# Mutating a minibinder against a SET domain-containing protein

The starting design is a 72-residue minibinder that rests a helix, a loop and two strands against a SET domain-containing protein from Alphaproteobacteria. All structures here are computed, and every statement about binding is a prediction drawn from a modeled interface rather than a measurement.

Target: MKLVVKKSPLHGKGLFAGEDIPWGVKIIEYKGERIGDAQALERIAEGADCIFELAEDQNLDGAVDGNEARYANHARRRPNCFILREDGHIWLVAGIEGIAKGEELTFDYGSDFYPPK

Starting binder: QSEVERIADRIKRIARSGFSVRFRFPDGTVAEVPSEQPSAHIALIGGKVYFQDKNGKLKLITEATLIEGVKQ

Folding the sequences together gives this model.
């Protein structure tokens, strides 16, 4: 899957499609260090900005051993991706409209990603 | 044209017109997808279409579950 990290008109760096991505394609796994709630809160207090909540007392810190998924930005209106939880892993997946080459990948962070939008 | 394609086309057309999409499932529950959020809630997995709630739980969508567009 061809993905490009570059400056985003939305926020900081963003993740962009390097090719057309059809609906339902698993684009990239959100990777990072698995940490508990206490450690996640400590890192947030120290300025961490890539914490994804998996479940109670289970979080991913995308800043540690992570990948380009951490650059996918939030969009409340018309996100083009959704999060798929599968066997304790998190995938960024192309939504019903697909994603055209050059579009920025976005998803609705909801309450699962810190910091909130 | 497959059922998946018919469902997808109908959902996209309703949402692009600015209407919410509403589903009634066999268990009697109703879900509504805002026109601004169809990609956040509509998943294609294993050749089937699902509604994904805020917790990530999946409910099967068929042509029988799709009720109507609702003007926002």
């Amino acid at each position: 899957m061809k993905l490009v990290v570059k400056k985003s008109p939305l926020h900081g760096k963003g993740l962009f499609a390097g090719e057309d991505i059809p609906w339902g394609v698993k684009i990239i796994e959100y990777k990072g260090e698995r940490i508990g709630d206490a450690q996640a809160l400590e890192r947030i207090a120290e300025g961490a900005d890539c914490i994804f909540e998996l479940a109670e007392d289970q979080n991913l810190d995308g800043a540690v051993d992570g990948n380009e998924a951490r650059y996918a930005n939030h969009a409340r209106r018309r996100p083009n991706c959704f999060i798929l939880r599968e066997d304790g892993h998190i995938w960024l997946v192309a939504g019903i409209e697909g994603i055209a080459k050059g579009e920025e990948l976005t998803f609705d962070y909801g309450s699962d990603f810190y910091p909130p939008k | 044209q497959s059922e998946v394609e018919r469902i997808a086309d109908r959902i996209k057309r309703i949402a692009r017109s600015g209407f919410s999409v509403r589903f009634r499932f066999p268990d009697g529950t109703v879900a509504e997808v805002p026109s601004e959020q169809p990609s956040a809630h509509i998943a294609l997995i294993g050749g089937k279409v699902y509604f994904q709630d805020k917790n990530g739980k999946l409910k099967l969508i068929t042509e029988a579950t799709l009720i109507e567009g609702v003007k926002q």

The binder's helix lays V4, A8, I11 and K12 across target W23 and I96, while its R16 forms a salt bridge with target E97. Binder residues 36 to 39 follow the target's loop from R76 to N80. From the binder's strands, I42, L44 and V49 meet target W23, and A43 and Q52 meet target F82.

Each variant is made from, and compared with, the current lead, meaning the best design so far.

## Variant 1: K12E, S35Y and A43L

This variant ranks far lower than the starting design, which remains the lead. It has no reliable modeled placement on the target. Binder K12 lay against target I96 and E97, so glutamate may bring like charges together. Leucine at 43 could also crowd target F82, while the replaced S35 only grazed target R78. No single mutation can be blamed.

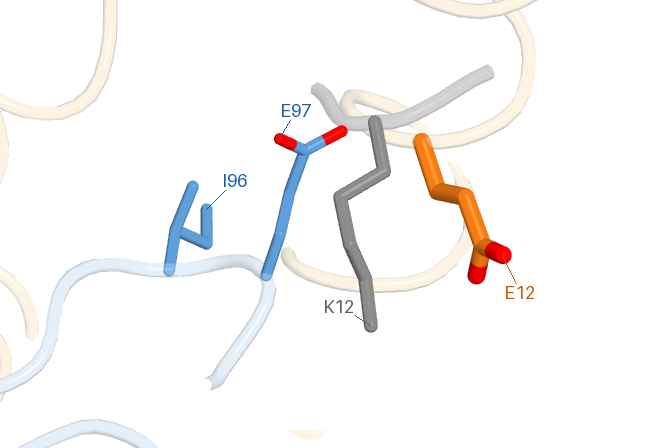
K12E near target I96 and E97, with the variant laid onto the earlier design's pose, the old side chain gray, the new one orange and target residues blue. Dashes in these pictures mark polar contacts in a single prediction; the text follows the consensus of the predictions, so the two can differ.

## Variant 2: E36D and G69A

Predicted affinity increases greatly, making this the current lead. Binder D36 keeps the backbone hydrogen bond to target R78 and here leans on R78 instead of R77. Binder L44 gains contact with target G24, while position 69 has no stable target contact before or after. These modest shifts do not readily explain so large a gain.

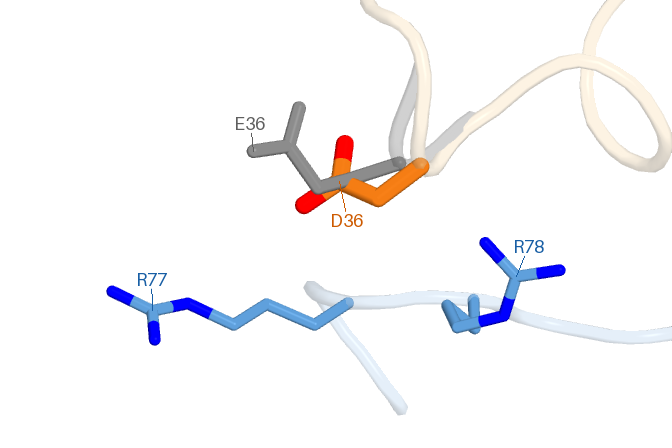
E36D beside target R77 and R78.

## Variant 3: P38V, I45V and L66K

The variant ranks higher, and all three mutations carry forward. Binder V38 touches target I96, as proline did, and V45 settles against target L84, which isoleucine hardly reached. Position 66 stays out of the interface. Binder S39 gains a hydrogen bond to the backbone of target P79, while binder I42 loses its bond to target W23. A better hydrophobic fit at 45 may contribute.

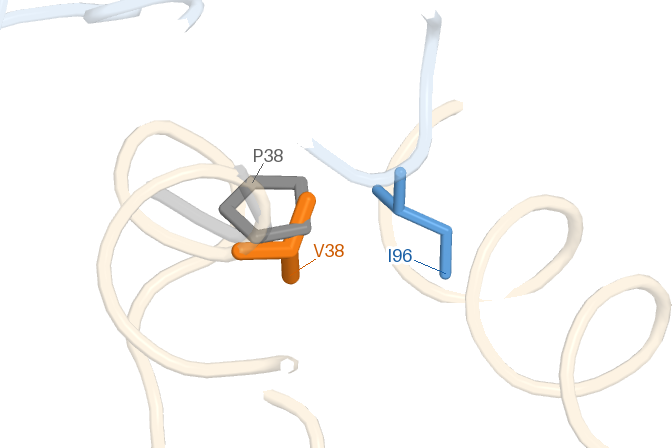
P38V next to target I96.

## Variant 4: F19D, D36E and V38I

This combination is expected to be a weaker binder and is dropped. Binder E36 forms a salt bridge with target R77, but I38 loses contact with target I96. Binder R16 also loses its salt bridge to target E97, and S39 its bond to target P79. Position 19 makes no lasting contact in either form. The losses may outweigh the new salt bridge and a restored bond from binder I42 to target W23.

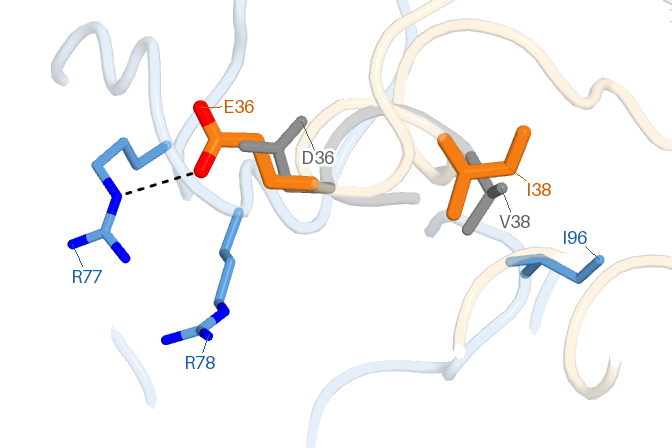
D36E and V38I with target R77, R78 and I96.

## Variant 5: Q37W and L58F

Predicted affinity decreases, so the current lead stays. Binder Q37 hydrogen-bonded to the backbone of target R76, whereas tryptophan spreads over target R76, P79 and D108 without that bond. Binder F58 reaches target L84 more fully than leucine did, but S39 loses its bond to target P79. Extra packing does not appear to make up for the missing hydrogen bonds.

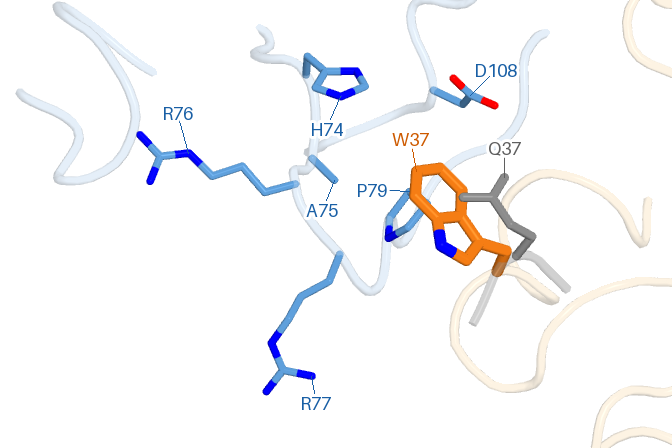
Q37W among target residues including R76, P79 and D108.

## Variant 6: Q52L and K71L

The ranking is essentially unchanged, and the pair is not kept. Binder position 52 trades a hydrogen bond to the backbone of target I83 for nonpolar contact with target F82, while position 71 stays off the interface. Binder I42 regains its bond to target W23, but V38 slips off target I96. Gains and losses may cancel.

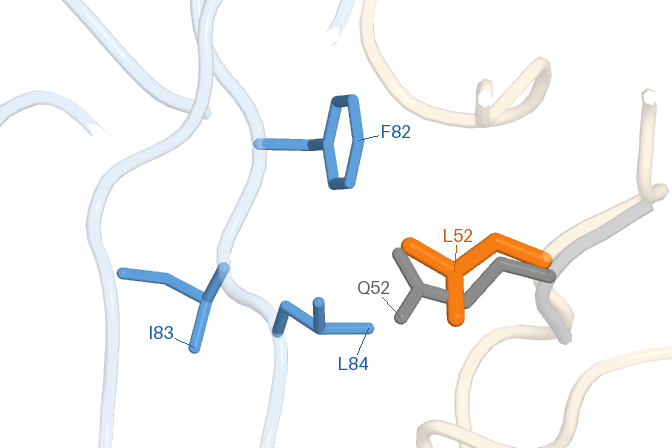
Q52L beside target F82, I83 and L84.

## Variant 7: S39Y and L44I

These mutations rank far lower and are discarded. Modeling finds no dependable bound arrangement. Binder S39 sat against target N80 and bonded to the backbone of P79, in a spot that may be too tight for tyrosine. Isoleucine branches closer to the backbone than leucine and could spoil the fit of position 44 against target W23 and G24.

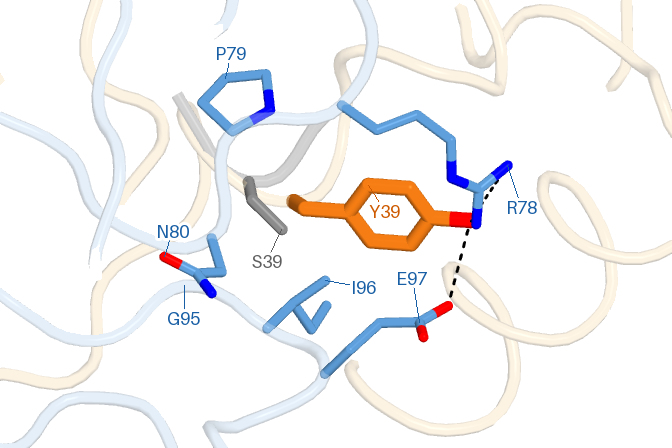
S39Y with target residues including P79, N80, G95 and I96.

## Variant 8: I11Y and Q37D

A much weaker binder is expected, and the current lead stands. The variant cannot be placed with confidence, so only the old contacts offer clues. Binder I11 rested on target I96, where tyrosine may be too bulky. Aspartate at 37 lacks the amide that lets glutamine donate a hydrogen bond to the backbone of target R76.

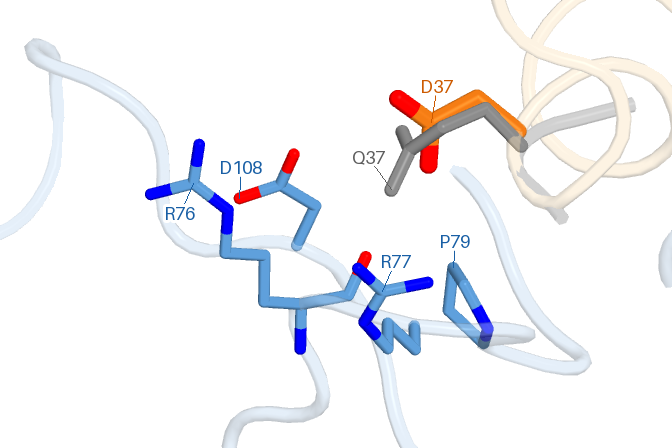
Q37D near target R76, R77, P79 and D108.

## Variant 9: D36E and Q37E

Predicted affinity decreases sharply, and neither mutation is retained. Binder E36 keeps the backbone bond to target R78, but E37 scarcely reaches target R76. Binder V38 and S39 lose contact with target I96 and N80, respectively. Acidic residues might seem suited to an arginine-rich loop, yet a charged glutamate side chain cannot donate a hydrogen bond to a backbone carbonyl, which may be what position 37 requires.

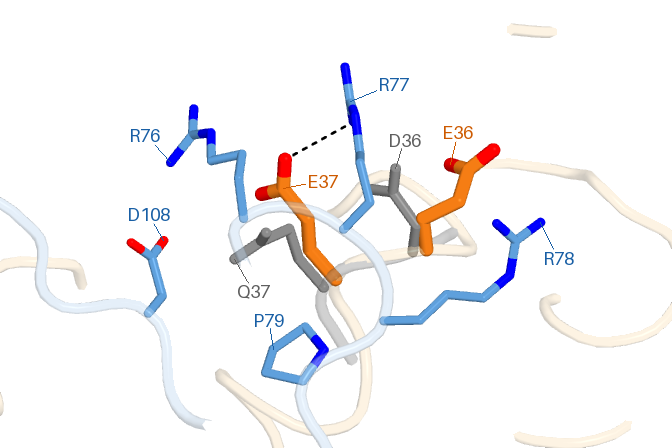
D36E and Q37E along target R76 to P79, with D108.

## Variant 10: I42L and A43L

The pair ranks far below the current lead and is set aside. No trustworthy pose emerges. Binder I42 lay on target I96 and A43 on target F82. Leucine keeps both sites hydrophobic but changes the shape of one and enlarges the other, suggesting a problem of fit.

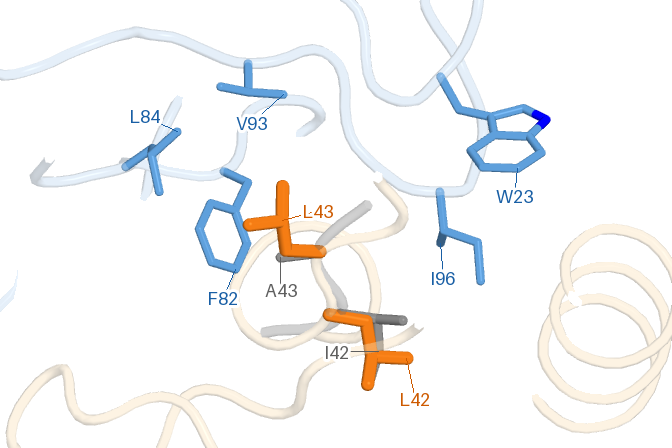
I42L and A43L with target residues including W23, F82 and I96.

## Variant 11: A43R and L44F

This variant is expected to be a far weaker binder, leaving the lead unchanged. Its position on the target is uncertain. Arginine puts a long, charged chain where binder A43 met target F82, and phenylalanine puts a rigid ring where L44 met target W23 and G24. Either could hold the strand away from the target.

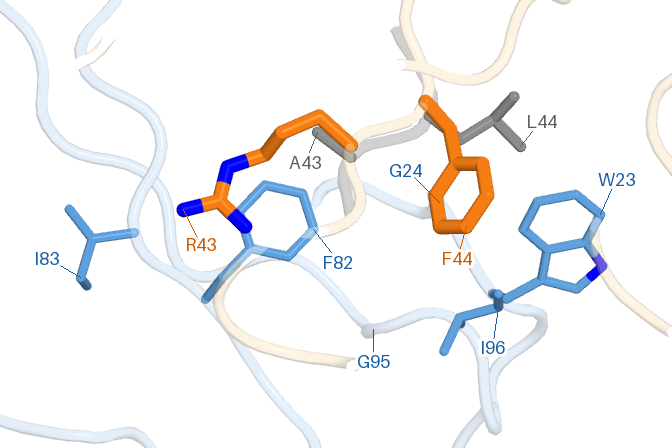
A43R and L44F with target residues including W23, G24 and F82.

## Variant 12: P34R and I61L

Predicted affinity increases, and this becomes the current lead. Neither position contacts the target consistently, before or after. Binder Q37 gains packing against target P79, while S39 loses its hydrogen bond to that residue. Replacing a rigid proline might let the binding loop adjust, but the contacts do not establish a cause.

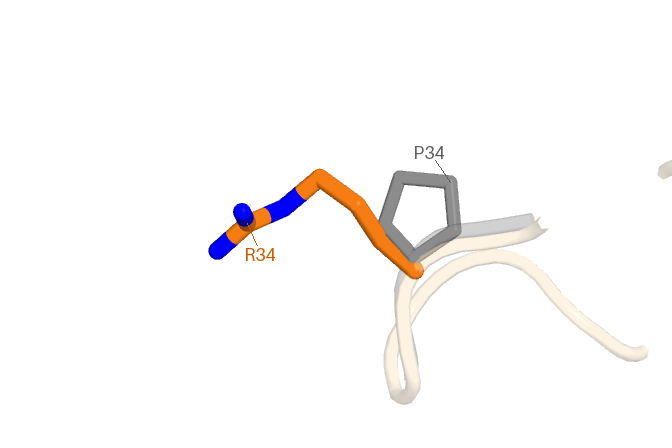
P34R, with no target residue close enough to be drawn.

## Variant 13: A8V and A40I

The result ranks far lower and is not carried forward. Binder V8 retains alanine's contacts with target W23 and I96, while I40 presses on target P79 and F82, which alanine only brushed. Meanwhile binder D36 loses the salt bridge it makes to target R77 in the current lead, and V38 and S39 come away from target I96 and N80. The added bulk may displace the loop.

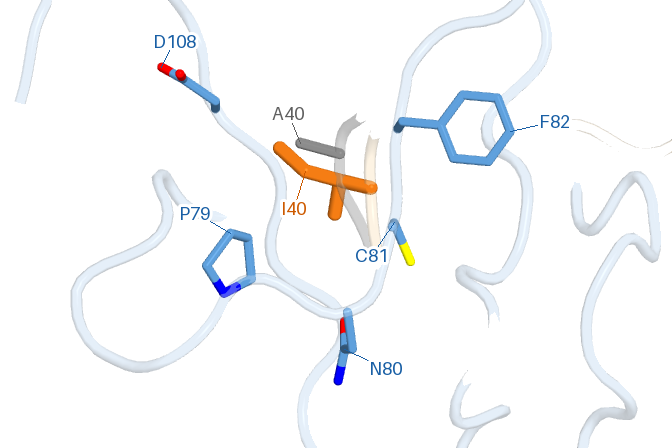
A40I near target P79 to F82 and D108.

## Variant 14: R34P and D36E

Predicted affinity stays about level, so the current lead keeps R34 and D36. Position 34 remains free of stable target contacts. Binder E36 touches target R77 without the salt bridge but preserves the backbone bond to R78. Unless the two reversions offset each other, neither side chain appears decisive here.

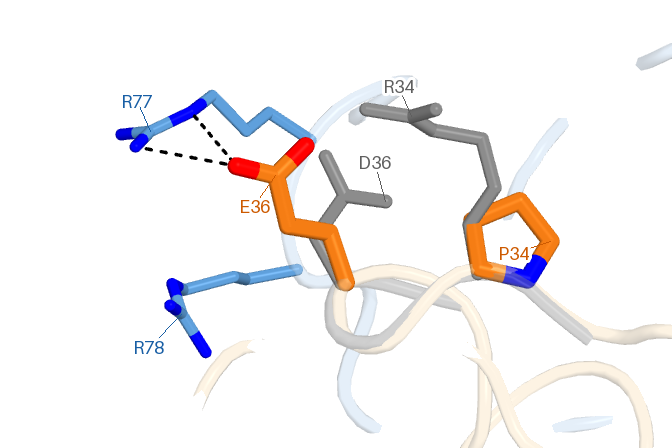
R34P and D36E with target R77 and R78.

## Variant 15: A40G and Q52F

A large decrease in predicted affinity rules out this pair. The model yields no convincing complex. Binder A40 only skimmed target P79, C81 and F82, but glycine could make the loop too flexible. Phenylalanine at 52 cannot make glutamine's hydrogen bond to the backbone of target I83 and may be too large for the site.

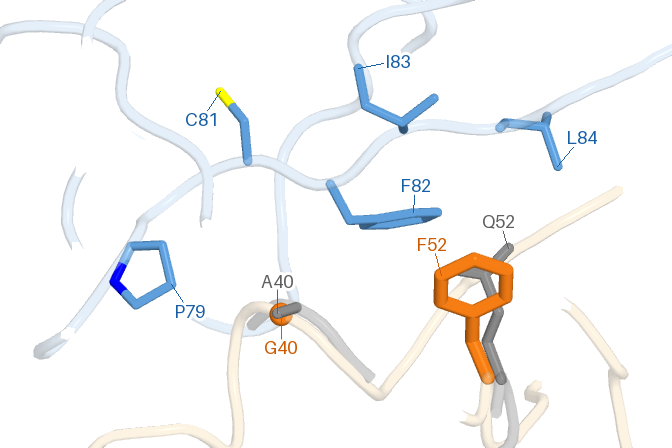
A40G and Q52F near target P79 and C81 to L84.

## Variant 16: A40E and K54I

This variant ranks far lower, and the current lead holds. Its binding mode is unresolved. Glutamate at 40 could force a charge against target P79 and F82, near the acidic target D108. Binder K54 made only glancing contact with target D112, though losing its positive charge may also matter.

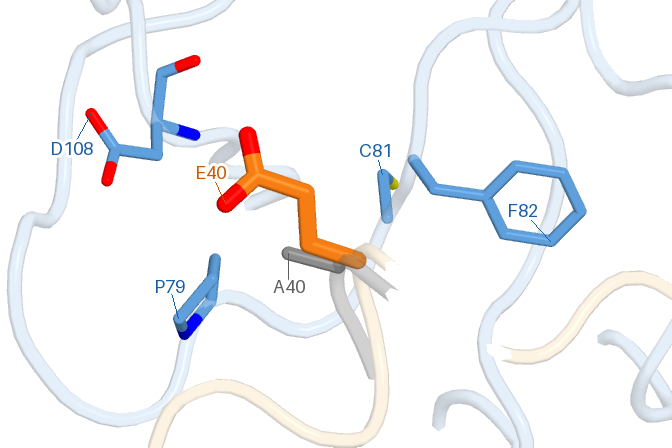
A40E with target P79, C81, F82 and D108.

## Variant 17: Q52L and D53S

The variant is expected to be a stronger binder and takes the lead. Binder L52 again exchanges the bond to target I83 for contact with F82, and position 53 has no stable target contact either way. Binder I42 recovers its bond to target W23, and D36 gains packing against target R77. Unlike in variant 6, binder V38 stays on target I96. Both the accompanying mutation and the lead differ from that case, so Q52L alone cannot take the credit.

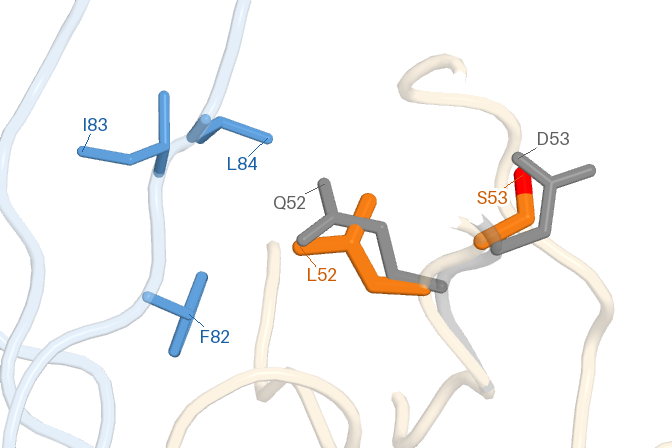
Q52L and D53S beside target F82, I83 and L84.

## The final design

Variant 17 is the best overall. It carries P34R, E36D, P38V, I45V, Q52L, D53S, I61L, L66K and G69A, ranks far higher than the start, and has a confidently predicted interface.

Final binder: QSEVERIADRIKRIARSGFSVRFRFPDGTVAEVRSDQVSAHIALVGGKVYFLSKNGKLKLLTEATKIEAVKQ

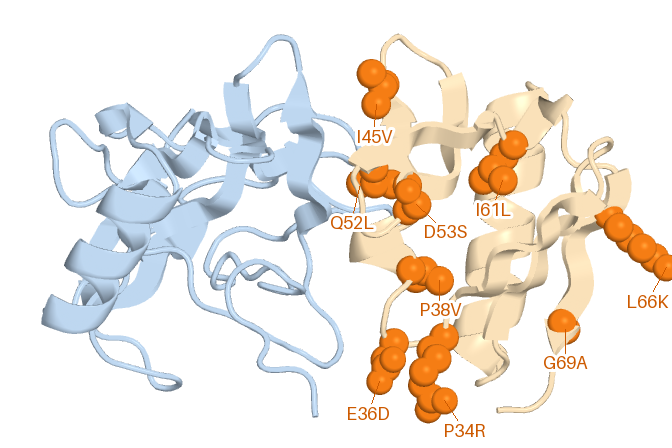
The whole final complex, with the target pale blue, the binder pale orange and side chains that differ from the start as orange spheres.

## What this target wants from a binder

The predictions favor closely fitted hydrophobic cover for target W23 and I96, supplied by binder A8, I11, V38, I42, L44 and V49. Beside that patch, they favor positive residues at binder positions 12 and 16, facing target E97. Target F82 and L84 are met by modest nonpolar side chains: alanine at 43, valine at 45 and leucine at 52, where glutamine is also tolerated.

Along the target's arginine-rich loop, the models favor hydrogen bonds to the backbone. Binder position 36 pairs with target R78 as either aspartate or glutamate, position 37 fares best as glutamine, and serine and alanine keep positions 39 and 40 compact.

Because the mutations come in groups, advice on single positions is an inference. With that caution, the predictions argue against acidic residues at 12 or 37, larger side chains at 39, 40 or 43, glycine at 40, and reshaping I42 or L44. They favor added packing where it leaves the fit of the binder's loop intact.